# Mutating a minibinder against a type II secretion system protein E domain

The target was a bacterial type II secretion system protein E domain-containing protein from Pseudomonadota.

Target sequence: MGSDLLTFEEGLKAAMRENPDIIQAGEIRDVRMVEIALTAAETGHLVLATVHANTSLNALLRLLAVFKQEDQPLARSRLAENLRAIITQRLLPRVDRPGRVAACDVLINNSVIQTLIRDPDRTDEIPKQMAEGRTIYGSQTLDQNLMELIEAQEIKLEHALEQAVHPEDLRMKLNLSGKFDMEGL

Starting binder sequence: SYDAALKDWGRGISIMFDPTDDSEEDQKFVLINAVKILLKIFKRFGGNNEKEIKALEAYLKKLEEQ

Predicted structure:
Amino acid sequence: MGSDLLTFEEGLKAAMRENPDIIQAGEIRDVRMVEIALTAAETGHLVLATVHANTSLNALLRLLAVFKQEDQPLARSRLAENLRAIITQRLLPRVDRPGRVAACDVLINNSVIQTLIRDPDRTDEIPKQMAEGRTIYGSQTLDQNLMELIEAQEIKLEHALEQAVHPEDLRMKLNLSGKFDMEGL
Amino acid sequence: SYDAALKDWGRGISIMFDPTDDSEEDQKFVLINAVKILLKIFKRFGGNNEKEIKALEAYLKKLEEQ
Repeated sequence: MGSDLLTFEEGLKAAMRENPDIIQAGEIRDVRMVEIALTAAETGHLVLATVHANTSLNALLRLLAVFKQEDQPLARSRLAENLRAIITQRLLPRVDRPGRVAACDVLINNSVIQTLIRDPDRTDEIPKQMAEGRTIYGSQTLDQNLMELIEAQEIKLEHALEQAVHPEDLRMKLNLSGKFDMEGL
Repeated sequence: SYDAALKDWGRGISIMFDPTDDSEEDQKFVLINAVKILLKIFKRFGGNNEKEIKALEAYLKKLEEQ
């Protein structure tokens, strides 16, 4: 814990002095790590970081949750200005062959998303904006990608339903399509 | 439609992947895939980010050689 924090901080500071194009910051676990990553981004670096999260919205909320309530408005503004993308992934078995495929939840920050990040009463609207932004930005929700993989016959329905954020909605869309046997699922 | 917030896409990026129960091999696969997705985004939105694209391409090559 303490040793990991010192190594992370020391590595990031050294990278910033060398002025590299890309900084890999590792897993973010506390407020100091988020602040160091934001500082690197604000000084002109491309920062690649990880966090344990199930979706892009959950990742964003976890980044914010490390800050004290009184610091949240500033943290939201800094994330809105500096966050570019959040990509979360689930690995699912391929249909009828070895190997796995990734189902991806992809948040692409834009002016609308920035507004939602800044407003704690509206941050939960982000997945709707991600879904609507597929064609323009390439954003997508996990469930949109799961539906695509099902329709492409790359994954089994049961595995997709197990991973879905909203499995009942996914069931409804599949049932209404009439193309899939939903019995027992 | 073009969004002015996307103009400086070469700076301030954070990439998240879910490293939970994944093996080191799976974590590497997920990271490689995330970098590929990010490259696609950078190339799509253009702007003056050729330096960042080349840096990401070099990083991807390094990851794939491991």

All structures and outcomes described here are model predictions, and none has been tested experimentally.

## Trial 1: D8P and M16L

Against the target, the D8P/M16L variant was predicted to perform on par with the starting design. In the binder's first helix, proline lost the backbone hydrogen bond from position 8 to target R84. On the binder's strand, L16 nestled against target T50, V51, A59, I86 and T88, and its backbone paired with I87 instead of A49. This trade brought no clear benefit, so the starting design was kept.

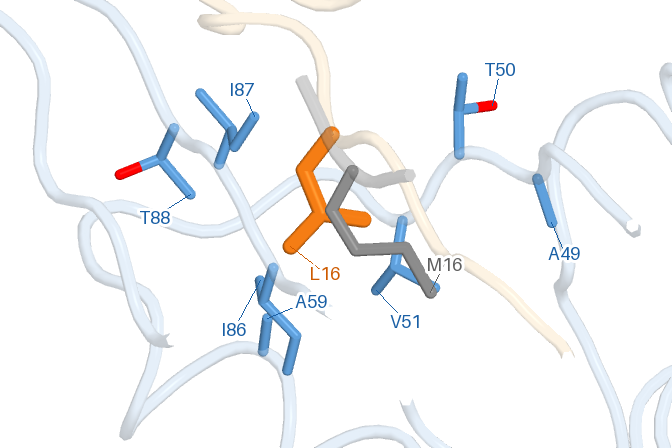
M16L near target A49, V51, I86 and I87, with the old side chain in gray, the new one in orange and target residues in blue. Dashes in these pictures mark polar contacts in a single prediction; some don't hold up in repeat predictions, and the text doesn't count them.

## Trial 2: D3G, W9Y, G10W and D18Q

With D3G, W9Y, G10W and D18Q, predicted binding appeared unaffected. Glycine removed the binder's hydrogen bonding from position 3 to target S111. In the loop before the strand, Y9 exchanged tryptophan's packing for a backbone hydrogen bond to target R84, while W10 only grazed the surface. Binder Q18 gained contact with target T50 and H52, perhaps offsetting the losses. None was kept.

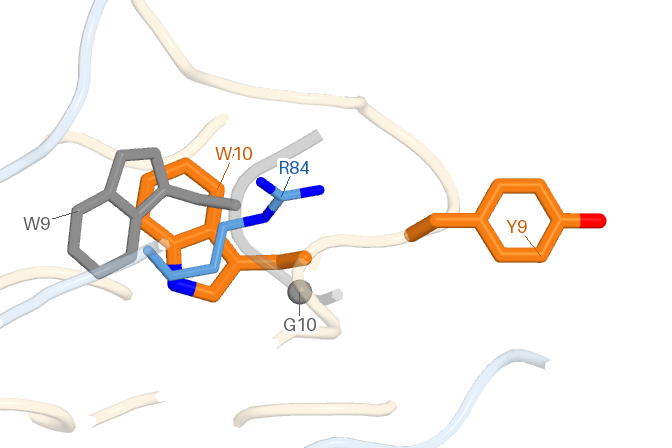
W9Y and G10W beside target R84, with the old binder superposed on the new pose.

## Trial 3: W9E, I13M, M16L and I37Y

Carrying W9E, I13M, M16L and I37Y, the binder was predicted to perform like the starting design. Its E9 lost steady contact, but flexible M13 reached the hydrophobic target residues A37 and L38, and L16 met L48. In the binder's second helix, Y37 retained contact with target I87 and V106 and hydrogen-bonded to the G138 backbone. The starting design remained the best design so far.

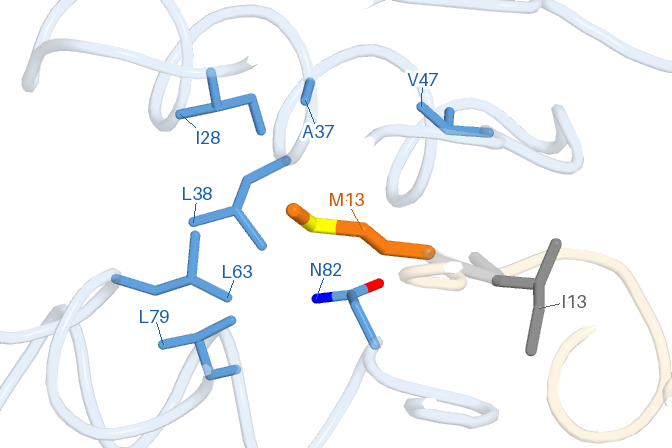
I13M among target A37, L38, V47 and N82.

## Trial 4: G10R, I13L, F17H and L38A

The G10R/I13L/F17H/L38A variant performed worse than the starting design in the predictions and was dropped. Binder L13 settled against target V47, and H17 traded packing at T50 for T88 and a hydrogen bond to A53. Binder R10 and A38 made only glancing contact. The binder's third helix lost packing against target I22, L46 and L48, which may explain the decline, though no single mutation could be blamed.

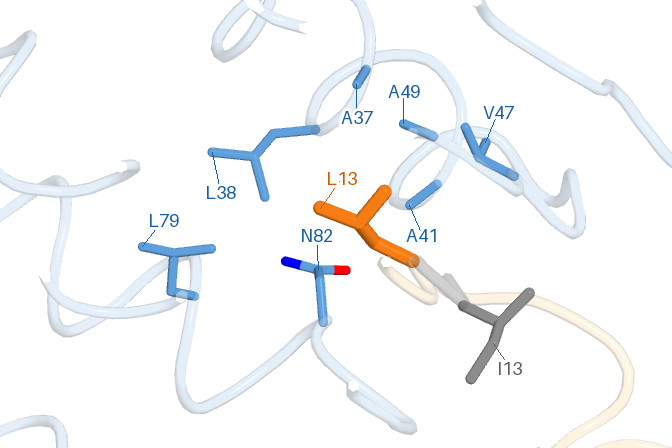
I13L near target V47, A49 and N82.

## Trial 5: I13L, M16Y, F17A and V30L

In the presence of I13L, M16Y, F17A and V30L, predicted binding appeared enhanced, making this the best design so far. Binder L13 lay against target V47 and L83, where isoleucine had made little contact. Y16 hydrogen-bonded to target Q24, covered L48 through T50 and extended its backbone pairing from A49 to V51. Binder A17 fitted against target V51 and T88, adding backbone pairing with Q89, while L30 preserved valine's contacts.

Replacing phenylalanine with a small residue may have let the binder's strand pair more fully with the target strands on either side. The four mutations shared the credit and were all carried forward.

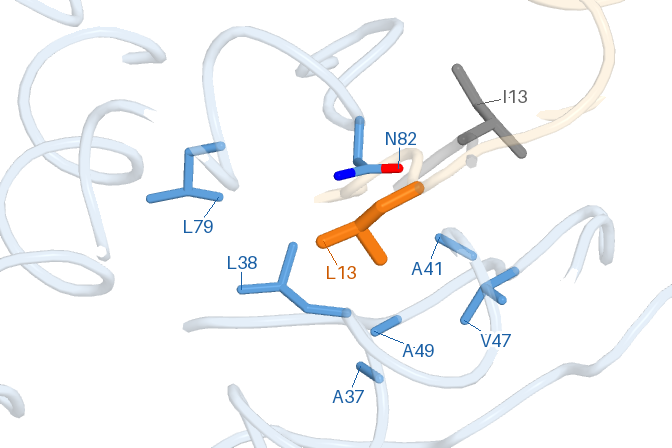
I13L with target A37, V47, A49 and N82.

## Trial 6: D18E and F45W

With D18E and F45W, the binder was predicted to match the best design so far. Its E18 kept the same hydrogen bonds to target H52 and A53; these used the binder's backbone, so side-chain length probably mattered little. In the second helix, W45 stayed against target Y137, bonded to its backbone and exchanged I108 for I136. Neither was adopted.

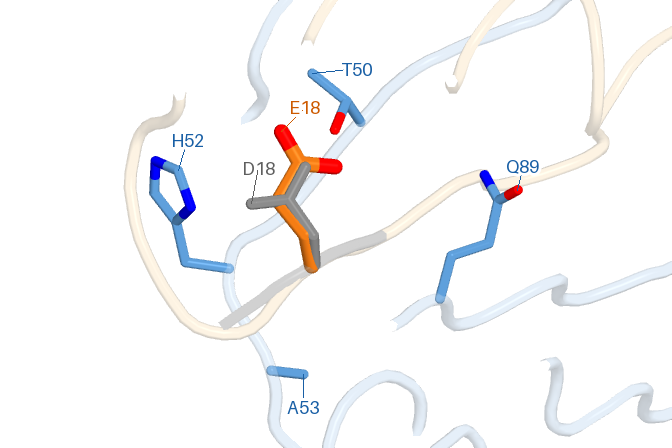
D18E beside target H52 and A53.

## Trial 7: W9F and Y16M

Against the target, the W9F/Y16M variant had a predicted performance level with the best design so far. Binder F9 still lay against target R84 and I108. M16 lost tyrosine's hydrogen bond to target Q24 but retained backbone pairing with A49 and V51, suggesting that the extended pairing did not require tyrosine. Both were set aside.

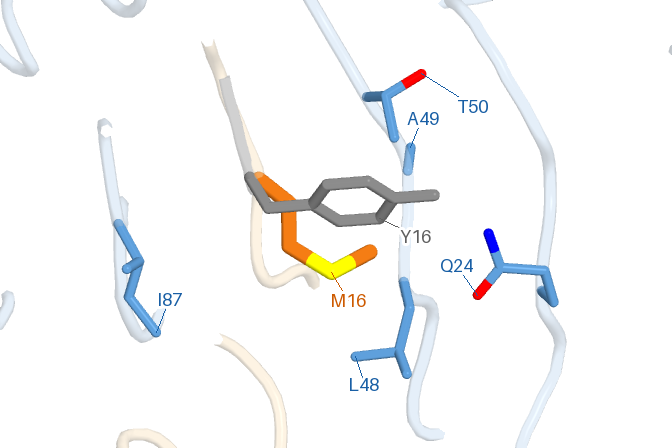
Y16M near target Q24, L48 and T50.

## Trial 8: I15V and Y16M

With I15V and Y16M, modelled binding appeared unchanged, and neither was kept. The binder's shorter V15 lost contact with target A49 and L63 but met V51 and held on to I86. Its backbone still paired with target A85 and I87, consistent with valine's liking for strands. Binder M16 again gave up the bond to target Q24.

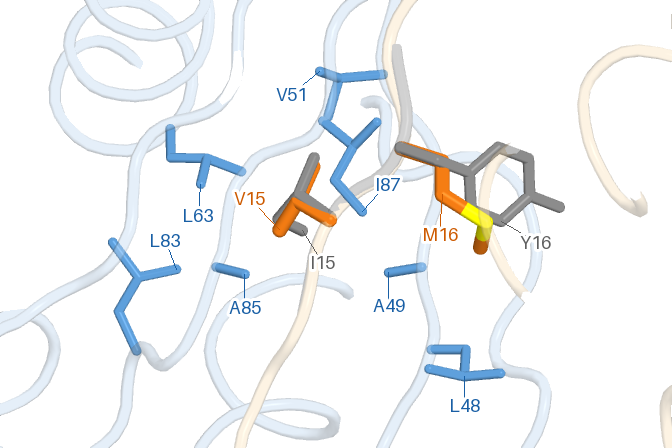
I15V and Y16M among target L48, A49, V51, L63 and I87.

## Trial 9: D21S, L30W, I37A and F42M

The binder bearing D21S, L30W, I37A and F42M was predicted to underperform the best design so far and was discarded. Its loop residue S21 removed a like-charge approach to target E27 but also lost a hydrogen bond to H52. In the second helix, W30 kept leucine's contacts, A37 no longer reached target C104 or V106, and M42 left L46. Since tyrosine had been tolerated at binder position 37, lost hydrophobic bulk there was a plausible contributor.

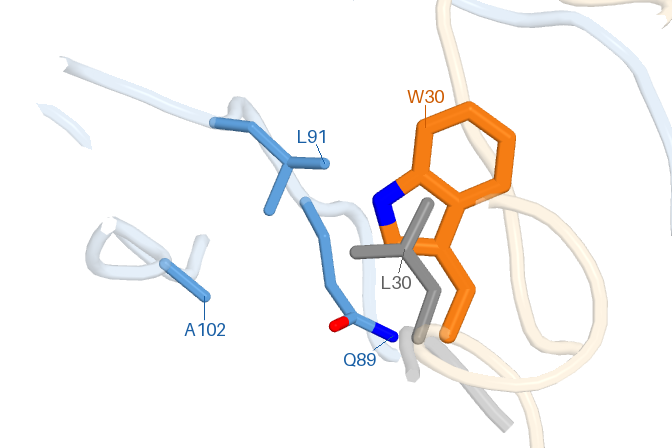
L30W beside target Q89, L91 and A102.

## Trial 10: R11A and F42Y

The R11A/F42Y variant was predicted to perform better than the best design so far and replaced it. Binder A11 kept its backbone hydrogen bond to target R84 and now touched H45 as well as G44. Binder S14 also gained a hydrogen bond to the target A85 backbone. Y42 only brushed target L46, which phenylalanine had contacted firmly. Removing a long, positive side chain near target R84 may have helped the loop settle, but the two mutations were not tested separately.

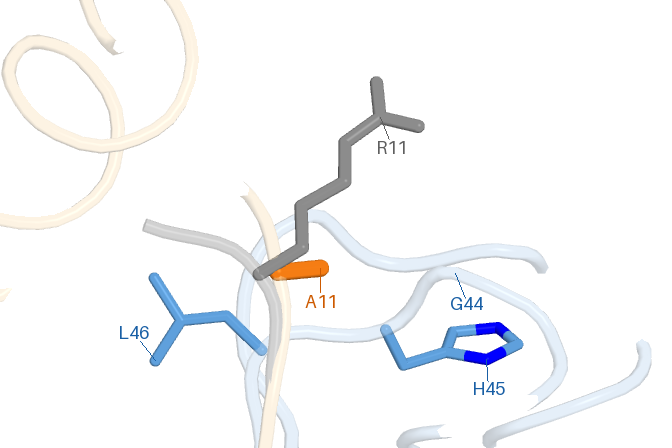
R11A next to target G44, H45 and L46.

## Trial 11: Y2R, A17D, N33Q and L56F

In the presence of Y2R, A17D, N33Q and L56F, predicted binding appeared diminished, so none was retained. Binder R2 lost contact with target I136, Q33 lost the hydrogen bond to Q89, and F56 kept leucine's partners. Binder D17 gave up contact with target V51 and replaced backbone pairing at Q89 with a side-chain bond. A charge in this closely paired strand may have been costly, as neighboring binder residues 16, 18 and 19 also lost contacts.

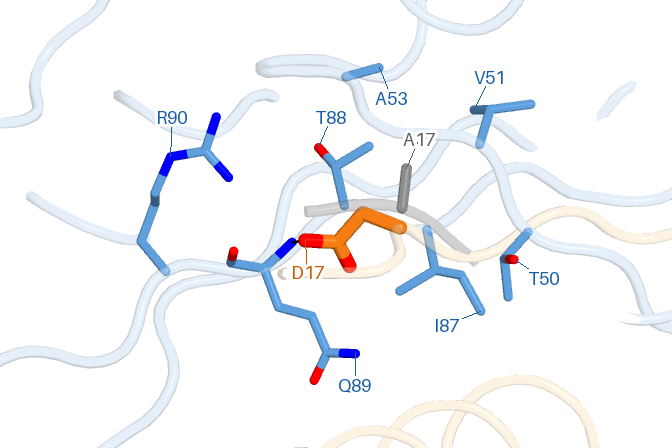
A17D among target V51, I87, T88 and Q89.

## Trial 12: Y2V, D3S, L13Y and I41F

With Y2V, D3S, L13Y and I41F, the binder was predicted to fall far short of the best design so far and was rejected. Its V2 and S3 largely let go of target I136, S111 and Y137. The larger residues gained partners: binder Y13 reached target A37, L38, A49 and L79, and F41 added V106 and G138. However, binder S14 and I15 lost contacts. A rigid, polar-tipped ring may have crowded the hydrophobic pocket that accepted leucine and methionine, although its effect was not isolated.

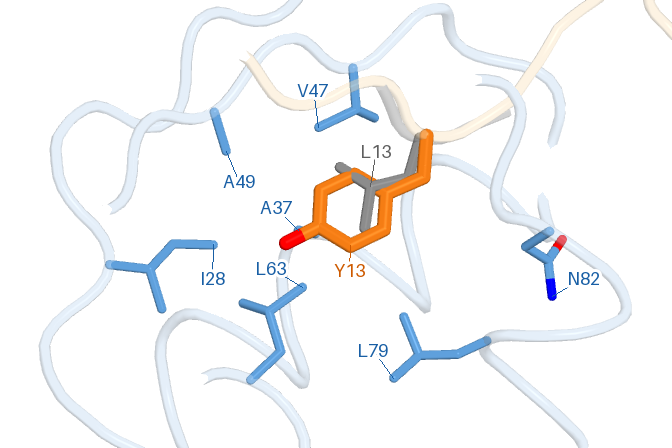
L13Y among target A37, V47, A49 and L79.

## Trial 13: D8F and T20A

Against the target, the D8F/T20A variant was computed to perform worse than the best design so far and was not kept. Binder F8 met target R84, N109 and Q114, where aspartate had no steady contact, and A20 remained peripheral. Meanwhile, binder W9 and S14 lost hydrogen bonds to target R84 and A85, so the new packing may have come at the expense of existing interactions.

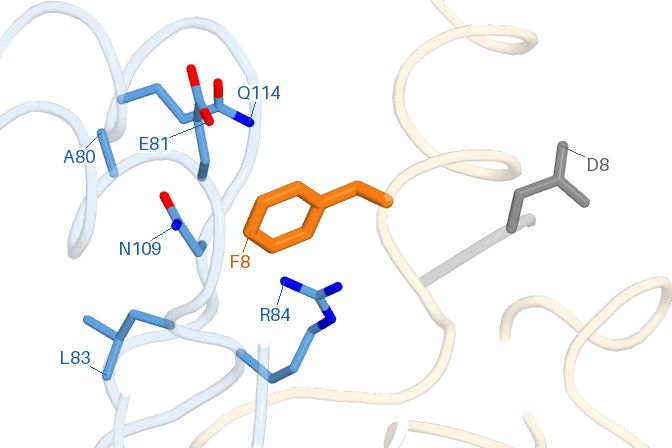
D8F near target R84, N109 and Q114, with the old binder superposed on the new pose.

## Trial 14: Y2L and D18S

With Y2L and D18S, predicted binding appeared unaffected. Near the binder's N terminus, L2 maintained hydrophobic contact with target I136 and added Y137. Binder S18 lost the bond to target H52 but stayed paired with A53. The best design so far was unchanged.

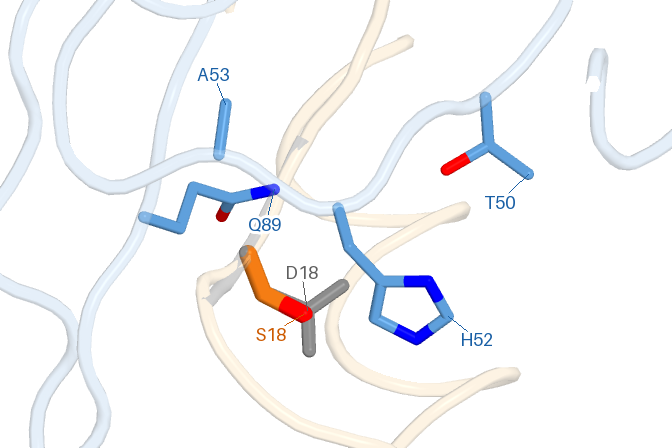
D18S near target H52 and A53.

## Trial 15: D3E, W9Y, S14I and D18S

The binder with D3E, W9Y, S14I and D18S was predicted to perform like the best design so far, which stayed in place. Its E3 and Y9 lost steady target contact. Binder I14 exchanged the hydrogen bond to target A85 for hydrophobic contact with L46 and L48, and S18 paired with V51 and A53. Preserved strand pairing may have cushioned the losses.

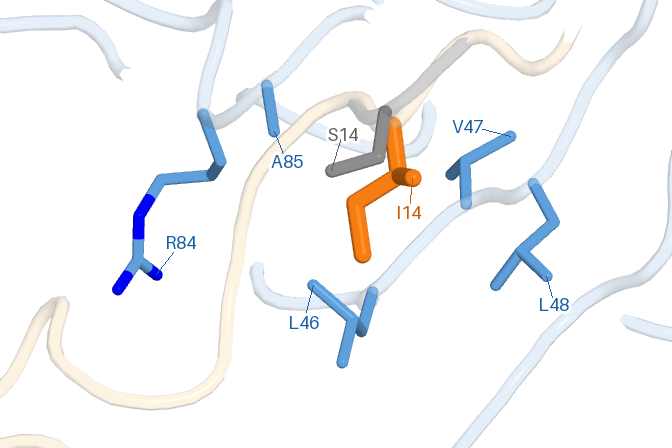
S14I beside target L46, L48 and A85.

## Trial 16: D8F and D18S

The D8F/D18S variant was predicted to be on par with the best design so far and was not adopted. Binder F8 again met target R84, N109 and Q114, and S18 paired with V51 and A53, while binder D3 lost its bonds to target S111. Phenylalanine at position 8 was therefore tolerated in this combination.

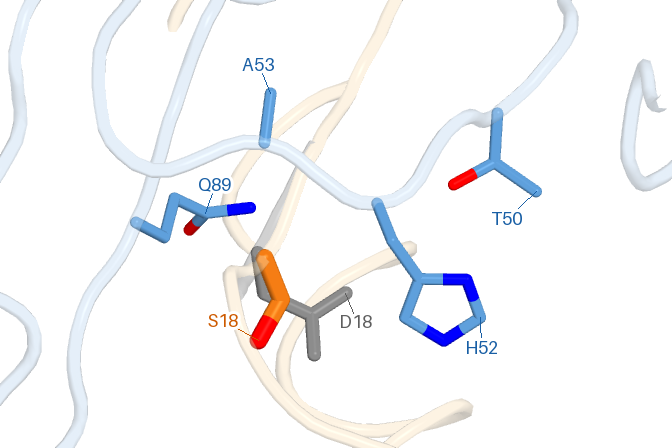
D18S with target T50, H52 and A53.

## Trial 17: D8F and G10K

In the presence of D8F and G10K, modelled binding appeared diminished, and both were dropped. Binder F8 additionally reached target N110, while K10, like glycine, only skimmed R84. As in trial 13, binder W9 and S14 lost hydrogen bonds. Those losses were tolerated in trial 15, however, so the contacts did not fully explain the decline.

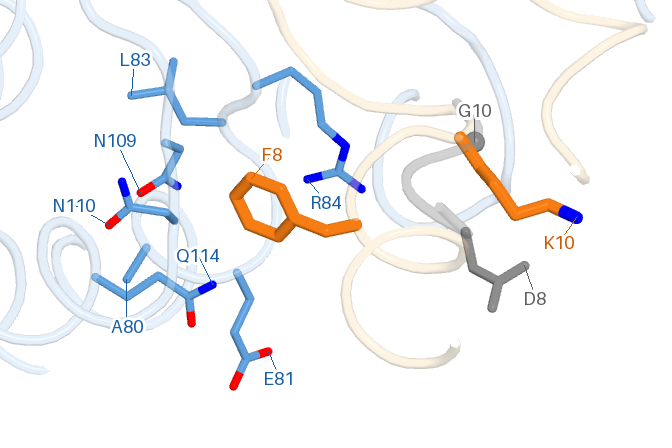
D8F and G10K near target R84, N109, N110 and Q114, with the old binder superposed on the new pose.

## The final design

The best design overall came from trial 10 and carried R11A, I13L, M16Y, F17A, V30L and F42Y. It was predicted to be far better than the start, with a confidently modelled interface.

Final binder sequence: SYDAALKDWGAGLSIYADPTDDSEEDQKFLLINAVKILLKIYKRFGGNNEKEIKALEAYLKKLEEQ

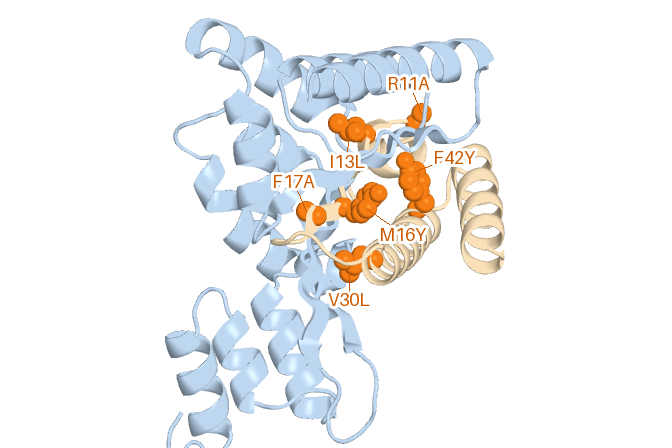
The final complex, with the target in pale blue, the binder in pale orange and side chains that differ from the start as orange spheres.

## What this target wants from a binder

The predictions favored a binder strand, residues 12 to 18, paired with target H45 through A53 on one side and N82 through Q89 on the other. They favored leucine at binder position 13, isoleucine or valine at 15, tyrosine or methionine at 16, and alanine at 17 and at loop position 11. Position 18 accepted several polar side chains.

Around that strand, the favored design placed hydrophobic binder residues 29 and 30 against target L91, 37 against I87 and V106, 41 and 45 against I108, and 56 and 59 against I22. Binder D26 formed a salt bridge with target R100, and N33 hydrogen-bonded to Q89.

The predictions disfavored combinations with tyrosine at binder position 13, aspartate or histidine at 17, alanine at 37, or a positive charge at 10, though each was tried only alongside other mutations. Extra contacts from bulky residues, such as phenylalanine at 8, did not by themselves signal better predicted binding.